# Nanobody mutations at the surface of an alphaproteobacterial toxin

The target was a toxin from Alphaproteobacteria.

Target sequence: MTGIIFSPAAQTDIDKIWDYTATSWNVDQAERYIQDIRDACHELAEGTRMSRPSDIRKGYRKVSVGSHFLYFKSNDAGQIIVVRILHQRMDVAKHL

Starting nanobody, numbered sequentially along the chain: QVQLVESGGGVVQPGRSLRLSCAASGFTFYDYNTGWYRQAPGKQRELVAYIYRGMSTTRYADSVKGRFTISRDNSKNTMYLQMNSLKPEDTAVYYCARIGMFSFEADYWGQGTQVTVSS

Here is the predicted structure of the unmutated complex.
């Protein structure tokens, strides 16, 4: 996937998502979930997926994929830099 | 530097067995999805066997199920492919690979080891 860069933290986030999903359900569902994240990244790089400004930091954007937000920014070369992949606001839902 | 070095290939008669080995440096097999691929003359490289990061879970191509077994020895940082009941159609160059967690495609390959099954 050219045009997509994962930060070290985002790489760890992916590993944790895999470990959780594979052990909680099965490897087939874990693969499909990671493929959904990959598809979102491809669409962001191609400019075909809508995103929103993120409140985690100025200049960052987010897109929803499954139960996670993918947080990213663009560099001067037009590459998408995925900074974090974090579970959506389940804590907010728990307080409702 | 990530390196993968295959060994154990050779020429064998149909019905015989071989065990391939893949020694890794620069990463730990346990921490990655890894697998064996093969490429027969005139064909595209295909997945043979796959073992998932941090697990004993494996997956096989239909053509090798019940005959081939993938495994790893974490103490030696080595992955194996036990190939039993070999057939002429198993003739290929066999490659070990580290698989990108995100891409599900190999990001590092070994140089390959030739397996030839002929009478």
């Amino acid at each position: 996937m050219t045009g997509i860069i994962f930060s070290p933290a985002a790489q760890t986030d992916i590993d944790k998502i895999w470990d959780y999903t594979a052990t909680s359900w099965n490897v087939d569902q874990a693969e499909r979930y990671i493929q959904d994240i990959r598809d979102a990244c491809h669409e962001l790089a191609e400019g075909t997926r809508m995103s929103r400004p993120s409140d985690i930091r100025k200049g960052y954007r987010k897109v929803s994929v499954g139960s996670h937000f993918l947080y990213f920014k663009s560099n001067d070369a037009g590459q998408i830099i995925v900074v974090r992949i974090l579970h959506q606001r389940m804590d907010v839902a728990k307080h409702l | 530097q990530v390196q993968l070095v295959e060994s154990g290939g050779g020429v064998v008669q149909p019905g015989r067995s071989l065990r391939l080995s893949c020694a890794a440096s620069g990463f730990t097999f346990y921490d990655y999805n890894t697998g064996w691929y093969r490429q027969a003359p005139g064909k595209q490289r295909e997945l043979v066997a796959y073992i998932y990061r941090g697990m004993s879970t494996t997956r096989y191509a239909d053509s090798v199920k019940g005959r081939f077994t993938i495994s790893r020895d974490n103490s030696k940082n080595t992955m194996y492919l036990q190939m039993n009941s070999l057939k002429p159609e198993d003739t290929a160059v066999y490659y070990c690979a580290r698989i990108g967690m995100f891409s599900f495609e190999a990001d590092y390959w070994g140089q390959g080891t030739q397996v030839t099954v002929s009478s």

All structures and mutational effects described here were computed rather than measured.

## The binding loops and the toxin's helices

The first design introduced Asn33→Arg in the nanobody's CDR1 and was predicted to be severely damaging. Asn33 had only grazed toxin Trp18, and the mutant could not be placed reliably on the target. A long, charged side chain may not have fitted where the small amide did.

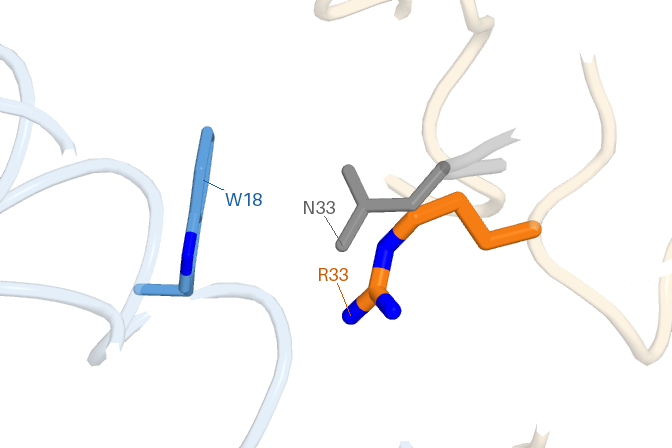
Asn33→Arg beside toxin Trp18, with the old side chain in gray, the new one in orange and the target in blue. Dashes in these pictures mark polar contacts in a single prediction; the text goes by what most predictions agree on, which may be fewer bonds.

Phe104→Trp, in CDR3, gave a large predicted loss. The phenyl ring had rested against toxin Glu31, Ile34 and Gln35, whereas tryptophan yielded no dependable complex. The larger indole probably crowded this stretch of the surface.

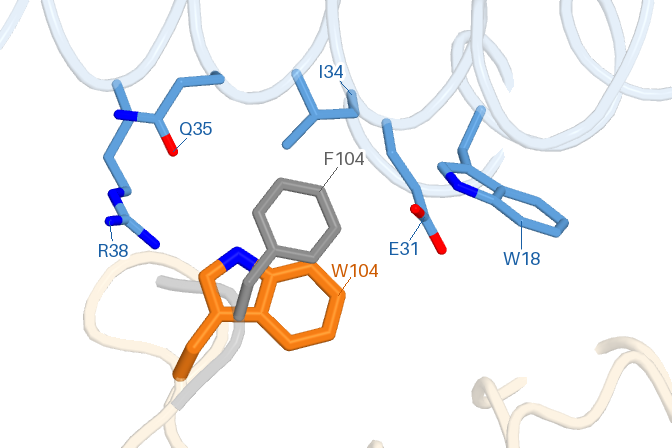
Phe104→Trp with toxin Glu31, Ile34, Gln35 and Arg38.

In CDR2, Arg53→Tyr was predicted to be highly damaging. Arg53 had lain against toxin Asp15 and Trp18 and formed salt bridges with the toxin's Asp15 and Asp19. The mutant's contacts were uncertain, but a neutral ring cannot replace those charge pairs, which likely accounted for the result.

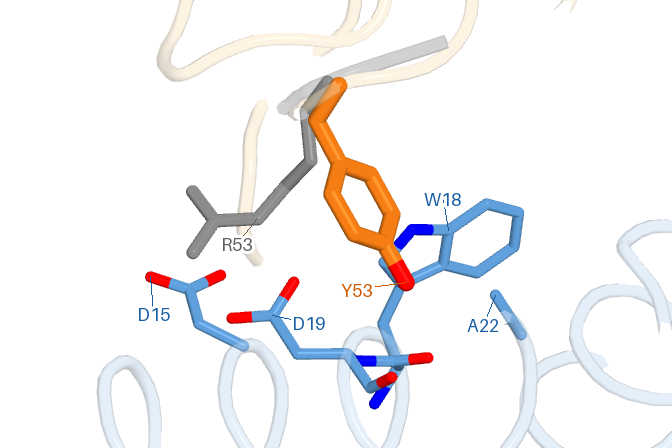
Arg53→Tyr superimposed on the baseline pose, with toxin Asp15, Trp18, Asp19 and Ala22.

Arg53→His also brought a large predicted loss and left the binding mode unresolved. Histidine is shorter than arginine and mostly uncharged at neutral pH. Together, the two replacements suggested that the toxin's aspartates favored a positive charge on a long side chain.

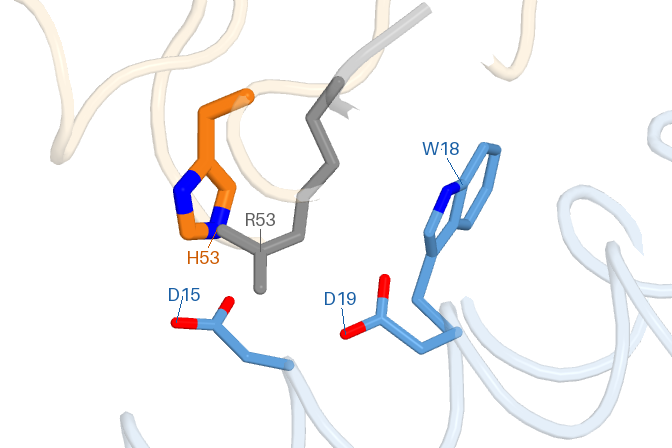
Arg53→His with toxin Asp15, Trp18 and Asp19.

The CDR3 mutation Phe102→Tyr was predicted to be damaging. Phe102 had occupied a largely nonpolar site formed by toxin Met1, Phe6, Ile14, Ile37, Arg38 and Cys41. No trustworthy structure emerged for tyrosine, whose hydroxyl may have been costly to bury without a hydrogen-bonding partner.

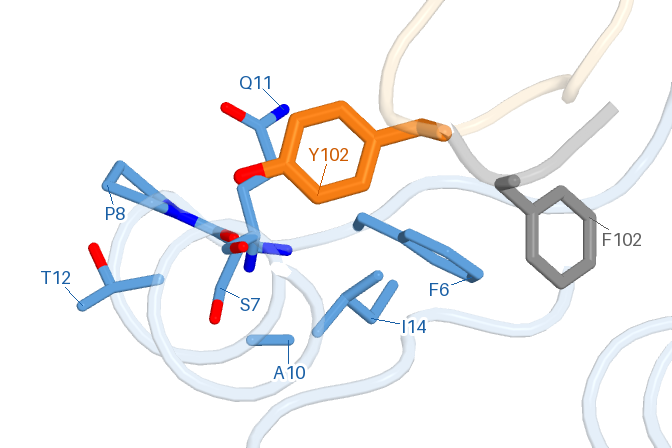
Phe102→Tyr laid onto the baseline pose, near toxin Phe6, Ala10, Gln11 and Ile14.

Thr57→Leu/Met101→Val, spanning CDR2 and CDR3, produced a predicted loss. Thr57 had contacted toxin Val27, and Met101 had reached toxin Ile14 and Trp18. Valine may have been too short or leucine too bulky, but the new geometry was uncertain and neither mutation was tested alone.

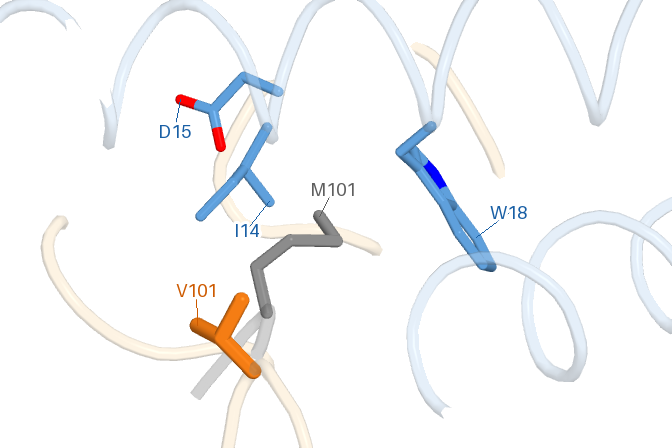
The Met101→Val member of the pair, with toxin Ile14, Asp15 and Trp18.

A large predicted loss followed Tyr52→His in CDR2. Tyr52 had fitted against toxin Trp18, Val27 and Glu31 while hydrogen-bonding to that glutamate. Histidine gave no convincing complex, perhaps because its smaller, more polar ring covered the nonpolar part of this patch poorly.

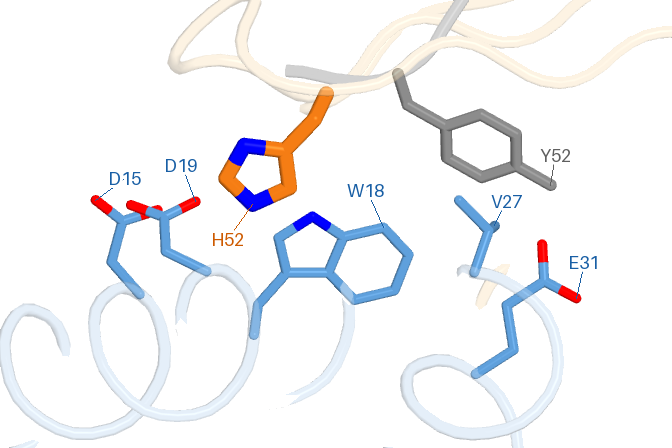
Tyr52→His with toxin Trp18, Val27 and Glu31.

Met55→Pro, in the same loop, was predicted to be strongly damaging. Methionine had leaned on toxin Ala22 and Val27, and the mutant could not be positioned with confidence. Proline restricts the backbone and lacks an amide hydrogen, so it may have distorted the turn next to the nanobody's Tyr52 and Arg53.

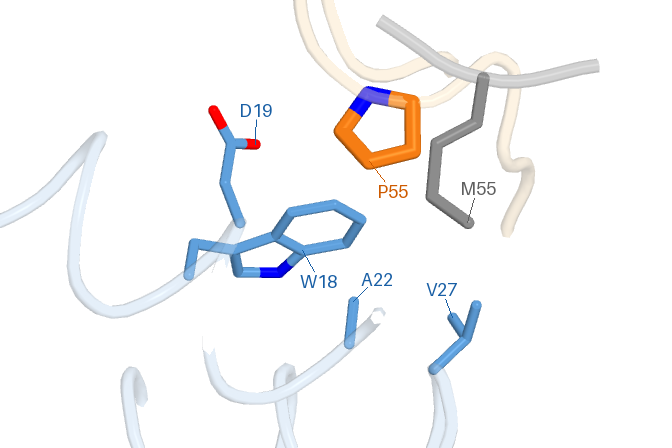
Met55→Pro with toxin Trp18, Asp19, Ala22 and Val27.

Phe104→Gly was predicted to be advantageous, and this design replaced the starting sequence as the baseline. The ring's contacts with toxin Glu31, Ile34 and Gln35 disappeared, leaving glycine in marginal contact with toxin Arg38. That arginine exchanged its hydrogen bond to the nanobody backbone at Ser103 for bonds to the backbone at Met101 and Phe102. Given the earlier tryptophan result, less bulk or more flexibility at position 104 probably let CDR3 settle more favorably.

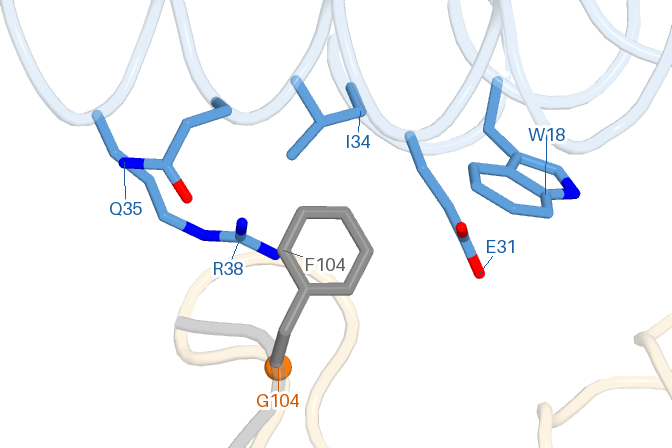
Phe104→Gly with toxin Glu31, Ile34, Gln35 and Arg38.

Against the Gly104 baseline, Tyr52→Gln gave a large predicted loss. Glutamine could in principle hydrogen-bond to toxin Glu31, but no reliable arrangement was found. Polar bonding alone seemed a poor substitute for a ring lying against toxin Trp18 and Val27.

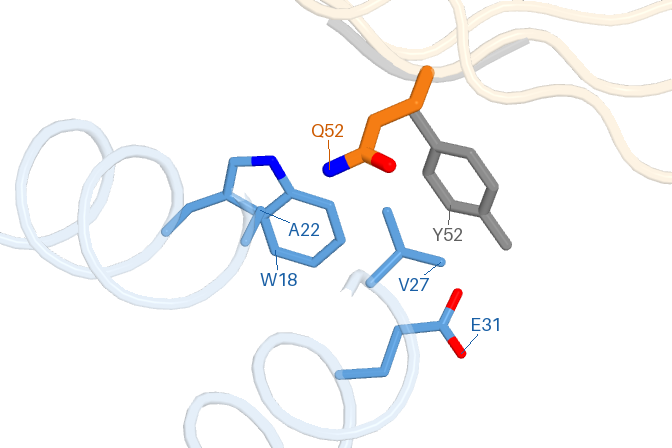
Tyr52→Gln superimposed on the baseline pose, with toxin Trp18, Ala22, Val27 and Glu31.

## Loop flanks and aromatic contacts

Thr34→Met/Ala106→Pro was predicted to be severely damaging. Neither Thr34 in CDR1 nor Ala106 in CDR3 had touched the toxin consistently, and the mutant complex was poorly defined, so contacts did not explain the result. Either mutation might have altered the shape of a loop.

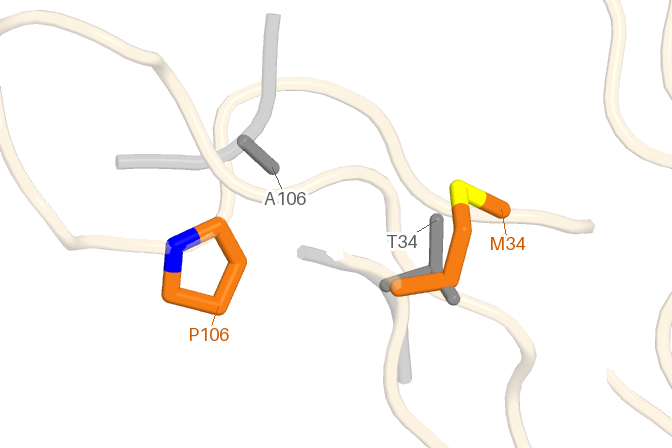
Thr34→Met/Ala106→Pro, with no toxin residue near enough to be drawn.

The combination Arg53→Tyr/Phe102→Trp led to a large predicted loss. In the baseline, Arg53 paired with toxin Asp19 and Phe102 filled the site around toxin Phe6 and Ile14; their replacements could not be located reliably. Arg53→Tyr had already been very unfavorable alone, so this design said little about tryptophan.

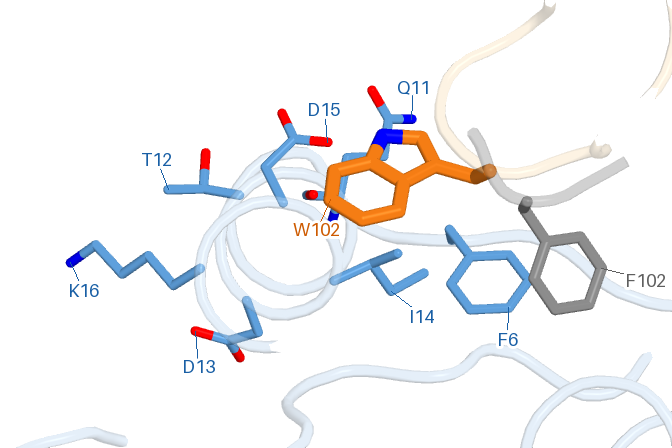
The Phe102→Trp member of the pair laid onto the baseline pose, near toxin Phe6, Gln11 and Ile14.

Met101→Asp/Phe102→Asp was predicted to be highly damaging. The original side chains had covered toxin Trp18 and the nonpolar site beside it, while their backbone bonded to toxin Arg38. The acidic pair gave no credible complex. Despite the nearby arginine, stripping water from two carboxylates was probably too costly, although their separate effects were unknown.

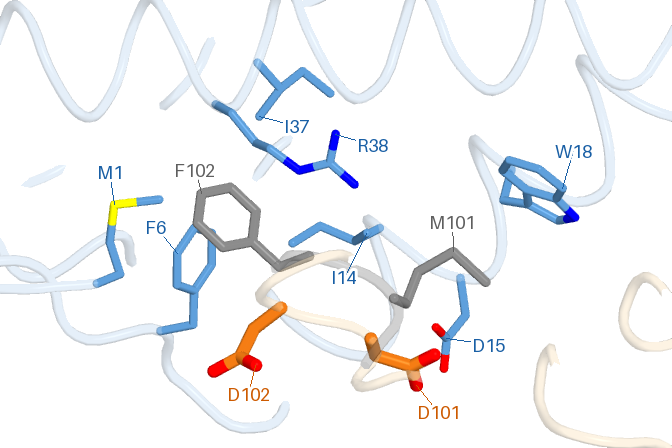
Met101→Asp/Phe102→Asp overlaid on the baseline pose, with toxin Phe6, Ile14, Trp18 and Arg38.

Tyr52→Val resulted in a predicted loss, though not a large one as with histidine or glutamine. Its placement was uncertain. Valine may have retained some nonpolar contact with toxin Trp18 or Val27 while lacking tyrosine's reach and its bond to toxin Glu31.

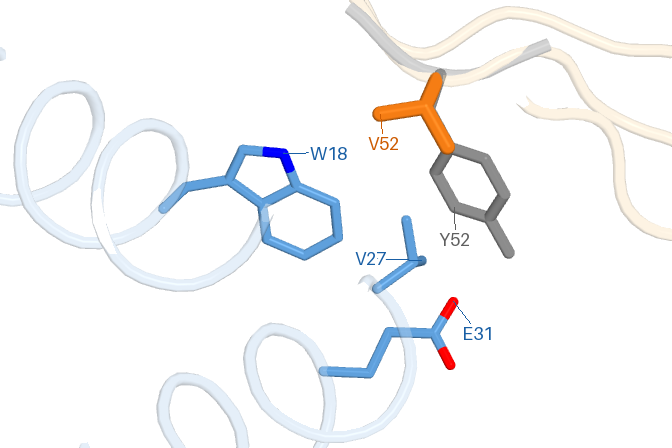
Tyr52→Val with toxin Trp18, Val27 and Glu31.

With Tyr52→Phe/Arg53→Ser, the predicted loss was large. The pair removed both the hydroxyl that bonded to toxin Glu31 and the charge that paired with toxin Asp19, and no clear binding mode remained. The missing arginine could have been sufficient, leaving the value of the hydroxyl unsettled.

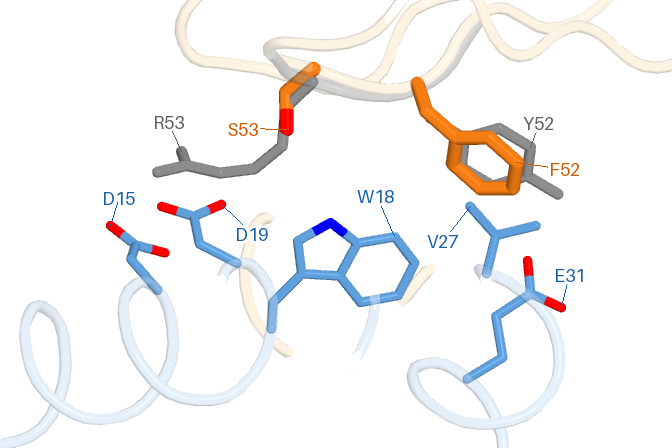
Tyr52→Phe/Arg53→Ser laid onto the baseline pose, with toxin Asp15, Trp18, Asp19 and Glu31.

Met55→Val/Phe102→Trp gave a predicted gain, and both mutations joined Gly104 in the baseline. Val55 only brushed toxin Thr23 and Val27, giving up methionine's closer fit. Trp102 kept the backbone bond to toxin Arg38 and contacts with toxin Phe6, Ile14 and Cys41, while trading packing against toxin Met1, Ile37 and Arg38 for Ala10 and Ile85.

Elsewhere, nanobody Asn33 settled against toxin Trp18 and replaced Tyr52 as a hydrogen-bonding partner of toxin Glu31, and nanobody Arg53 gained a backbone hydrogen bond with toxin Trp18. The indole may have filled the nonpolar site better, but the gain could not be assigned to either mutation alone.

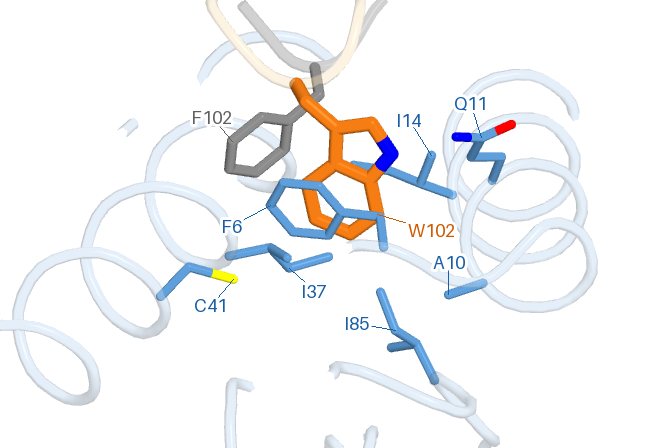
The Phe102→Trp member of the pair, with toxin Phe6, Ala10, Ile14, Cys41 and Ile85.

## Around toxin Glu31 and Arg38

Asn33→Ile/Arg59→Tyr was predicted to be strongly damaging. Isoleucine could not reproduce Asn33's hydrogen bond to toxin Glu31, nor tyrosine the salt bridge from Arg59 in CDR2 to toxin Asp28. The complex was too uncertain to interpret, but losing either partner for this acidic stretch could have contributed.

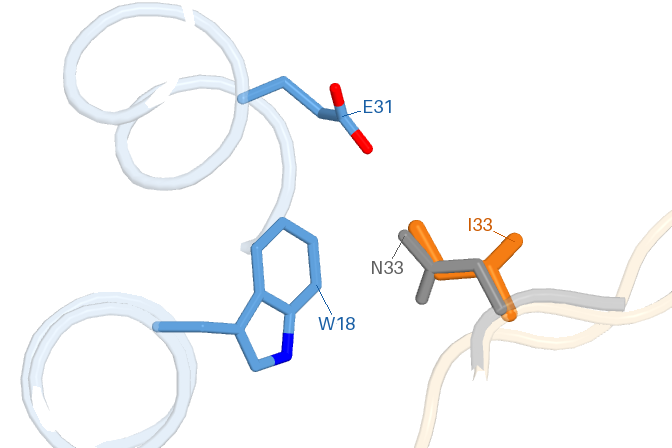
The Asn33→Ile member of the pair superimposed on the baseline pose, with toxin Trp18 and Glu31.

Gly100→Ile, in CDR3, was predicted to be highly advantageous and was carried into the baseline. Like glycine, isoleucine made only glancing contact with toxin Arg38, so direct packing did not explain the gain. Nanobody Trp102 now reached toxin Ile4, and nanobody Glu105 hydrogen-bonded to the backbone of toxin Met1. Tyr52 recovered its bond to toxin Glu31 as Asn33 lost that bond and its packing against toxin Trp18. The branched residue may have acted indirectly by stiffening CDR3 in a favorable shape.

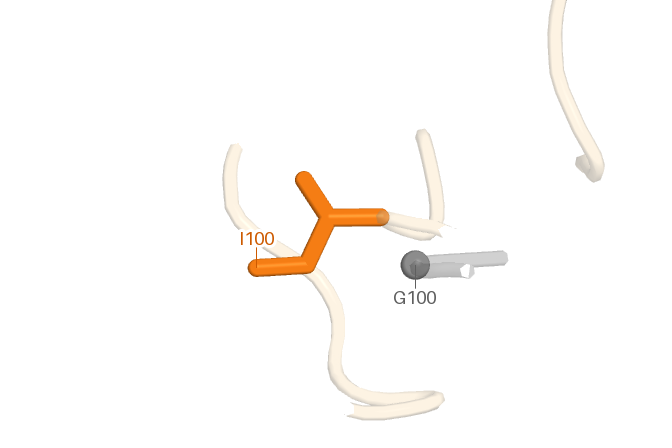
Gly100→Ile, with no toxin residue close enough to be shown.

Tyr52→Glu caused a large predicted loss, and the baseline was retained. No dependable structure was obtained, but the mutation removed the ring from toxin Trp18 and Val27 and probably set a repelling negative charge beside toxin Glu31.

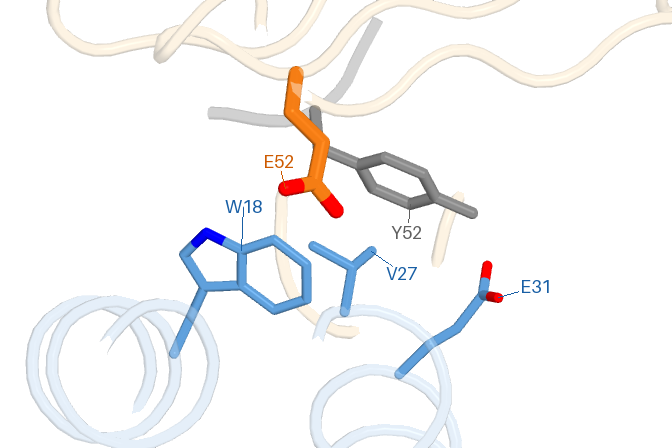
Tyr52→Glu overlaid on the baseline pose, with toxin Trp18, Val27 and Glu31.

## The interface as a whole

The best design carried Met55→Val/Gly100→Ile/Phe102→Trp/Phe104→Gly and represented a large predicted gain over the starting nanobody, with a confidently modelled interface.

Final sequence: QVQLVESGGGVVQPGRSLRLSCAASGFTFYDYNTGWYRQAPGKQRELVAYIYRGVSTTRYADSVKGRFTISRDNSKNTMYLQMNSLKPEDTAVYYCARIIMWSGEADYWGQGTQVTVSS

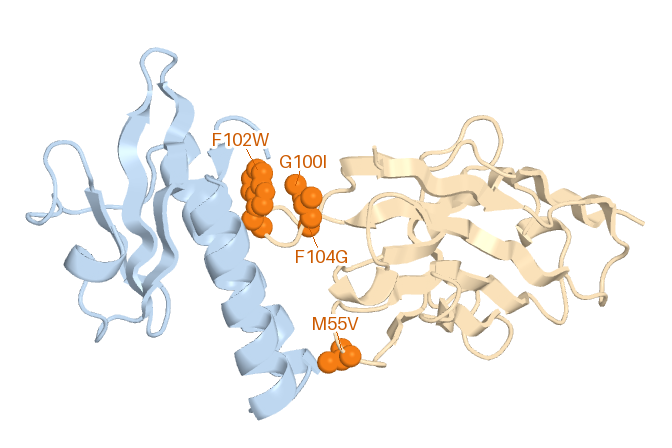
The final complex, with the toxin in pale blue, the nanobody in pale orange and the mutated side chains as orange spheres.

In CDR2, the predictions favored tyrosine at position 52, covering toxin Trp18 and Val27 and bonding to toxin Glu31. They also favored a long cation at 53, where arginine bridged toxin Asp15 and Asp19. Nanobody Thr57 met toxin Val27 and nanobody Arg59 paired with toxin Asp28, although neither was varied alone.

In CDR3, the predictions favored large hydrophobic side chains at 101 and 102. Met101 finally lay against toxin Ile14, Trp18 and Ile34, with its backbone bonded to toxin Arg38, while Trp102 contacted toxin Met1, Ile4, Phe6, Gln11 and Ile14. Nanobody Ser103 and Glu105 also engaged toxin Met1. Isoleucine at 100 and glycine at 104 were preferred despite making little contact, probably because they shaped the loop.

The predictions argued against replacing Tyr52 with smaller or acidic residues, removing the charge at 53, or placing arginine at 33, proline at 55, tyrosine at 102, paired acids at 101 and 102, or a bulky ring at 104. Overall, they favored a binder that covered the toxin's nonpolar patches and met the neighboring acids with positive charges or hydrogen-bond donors.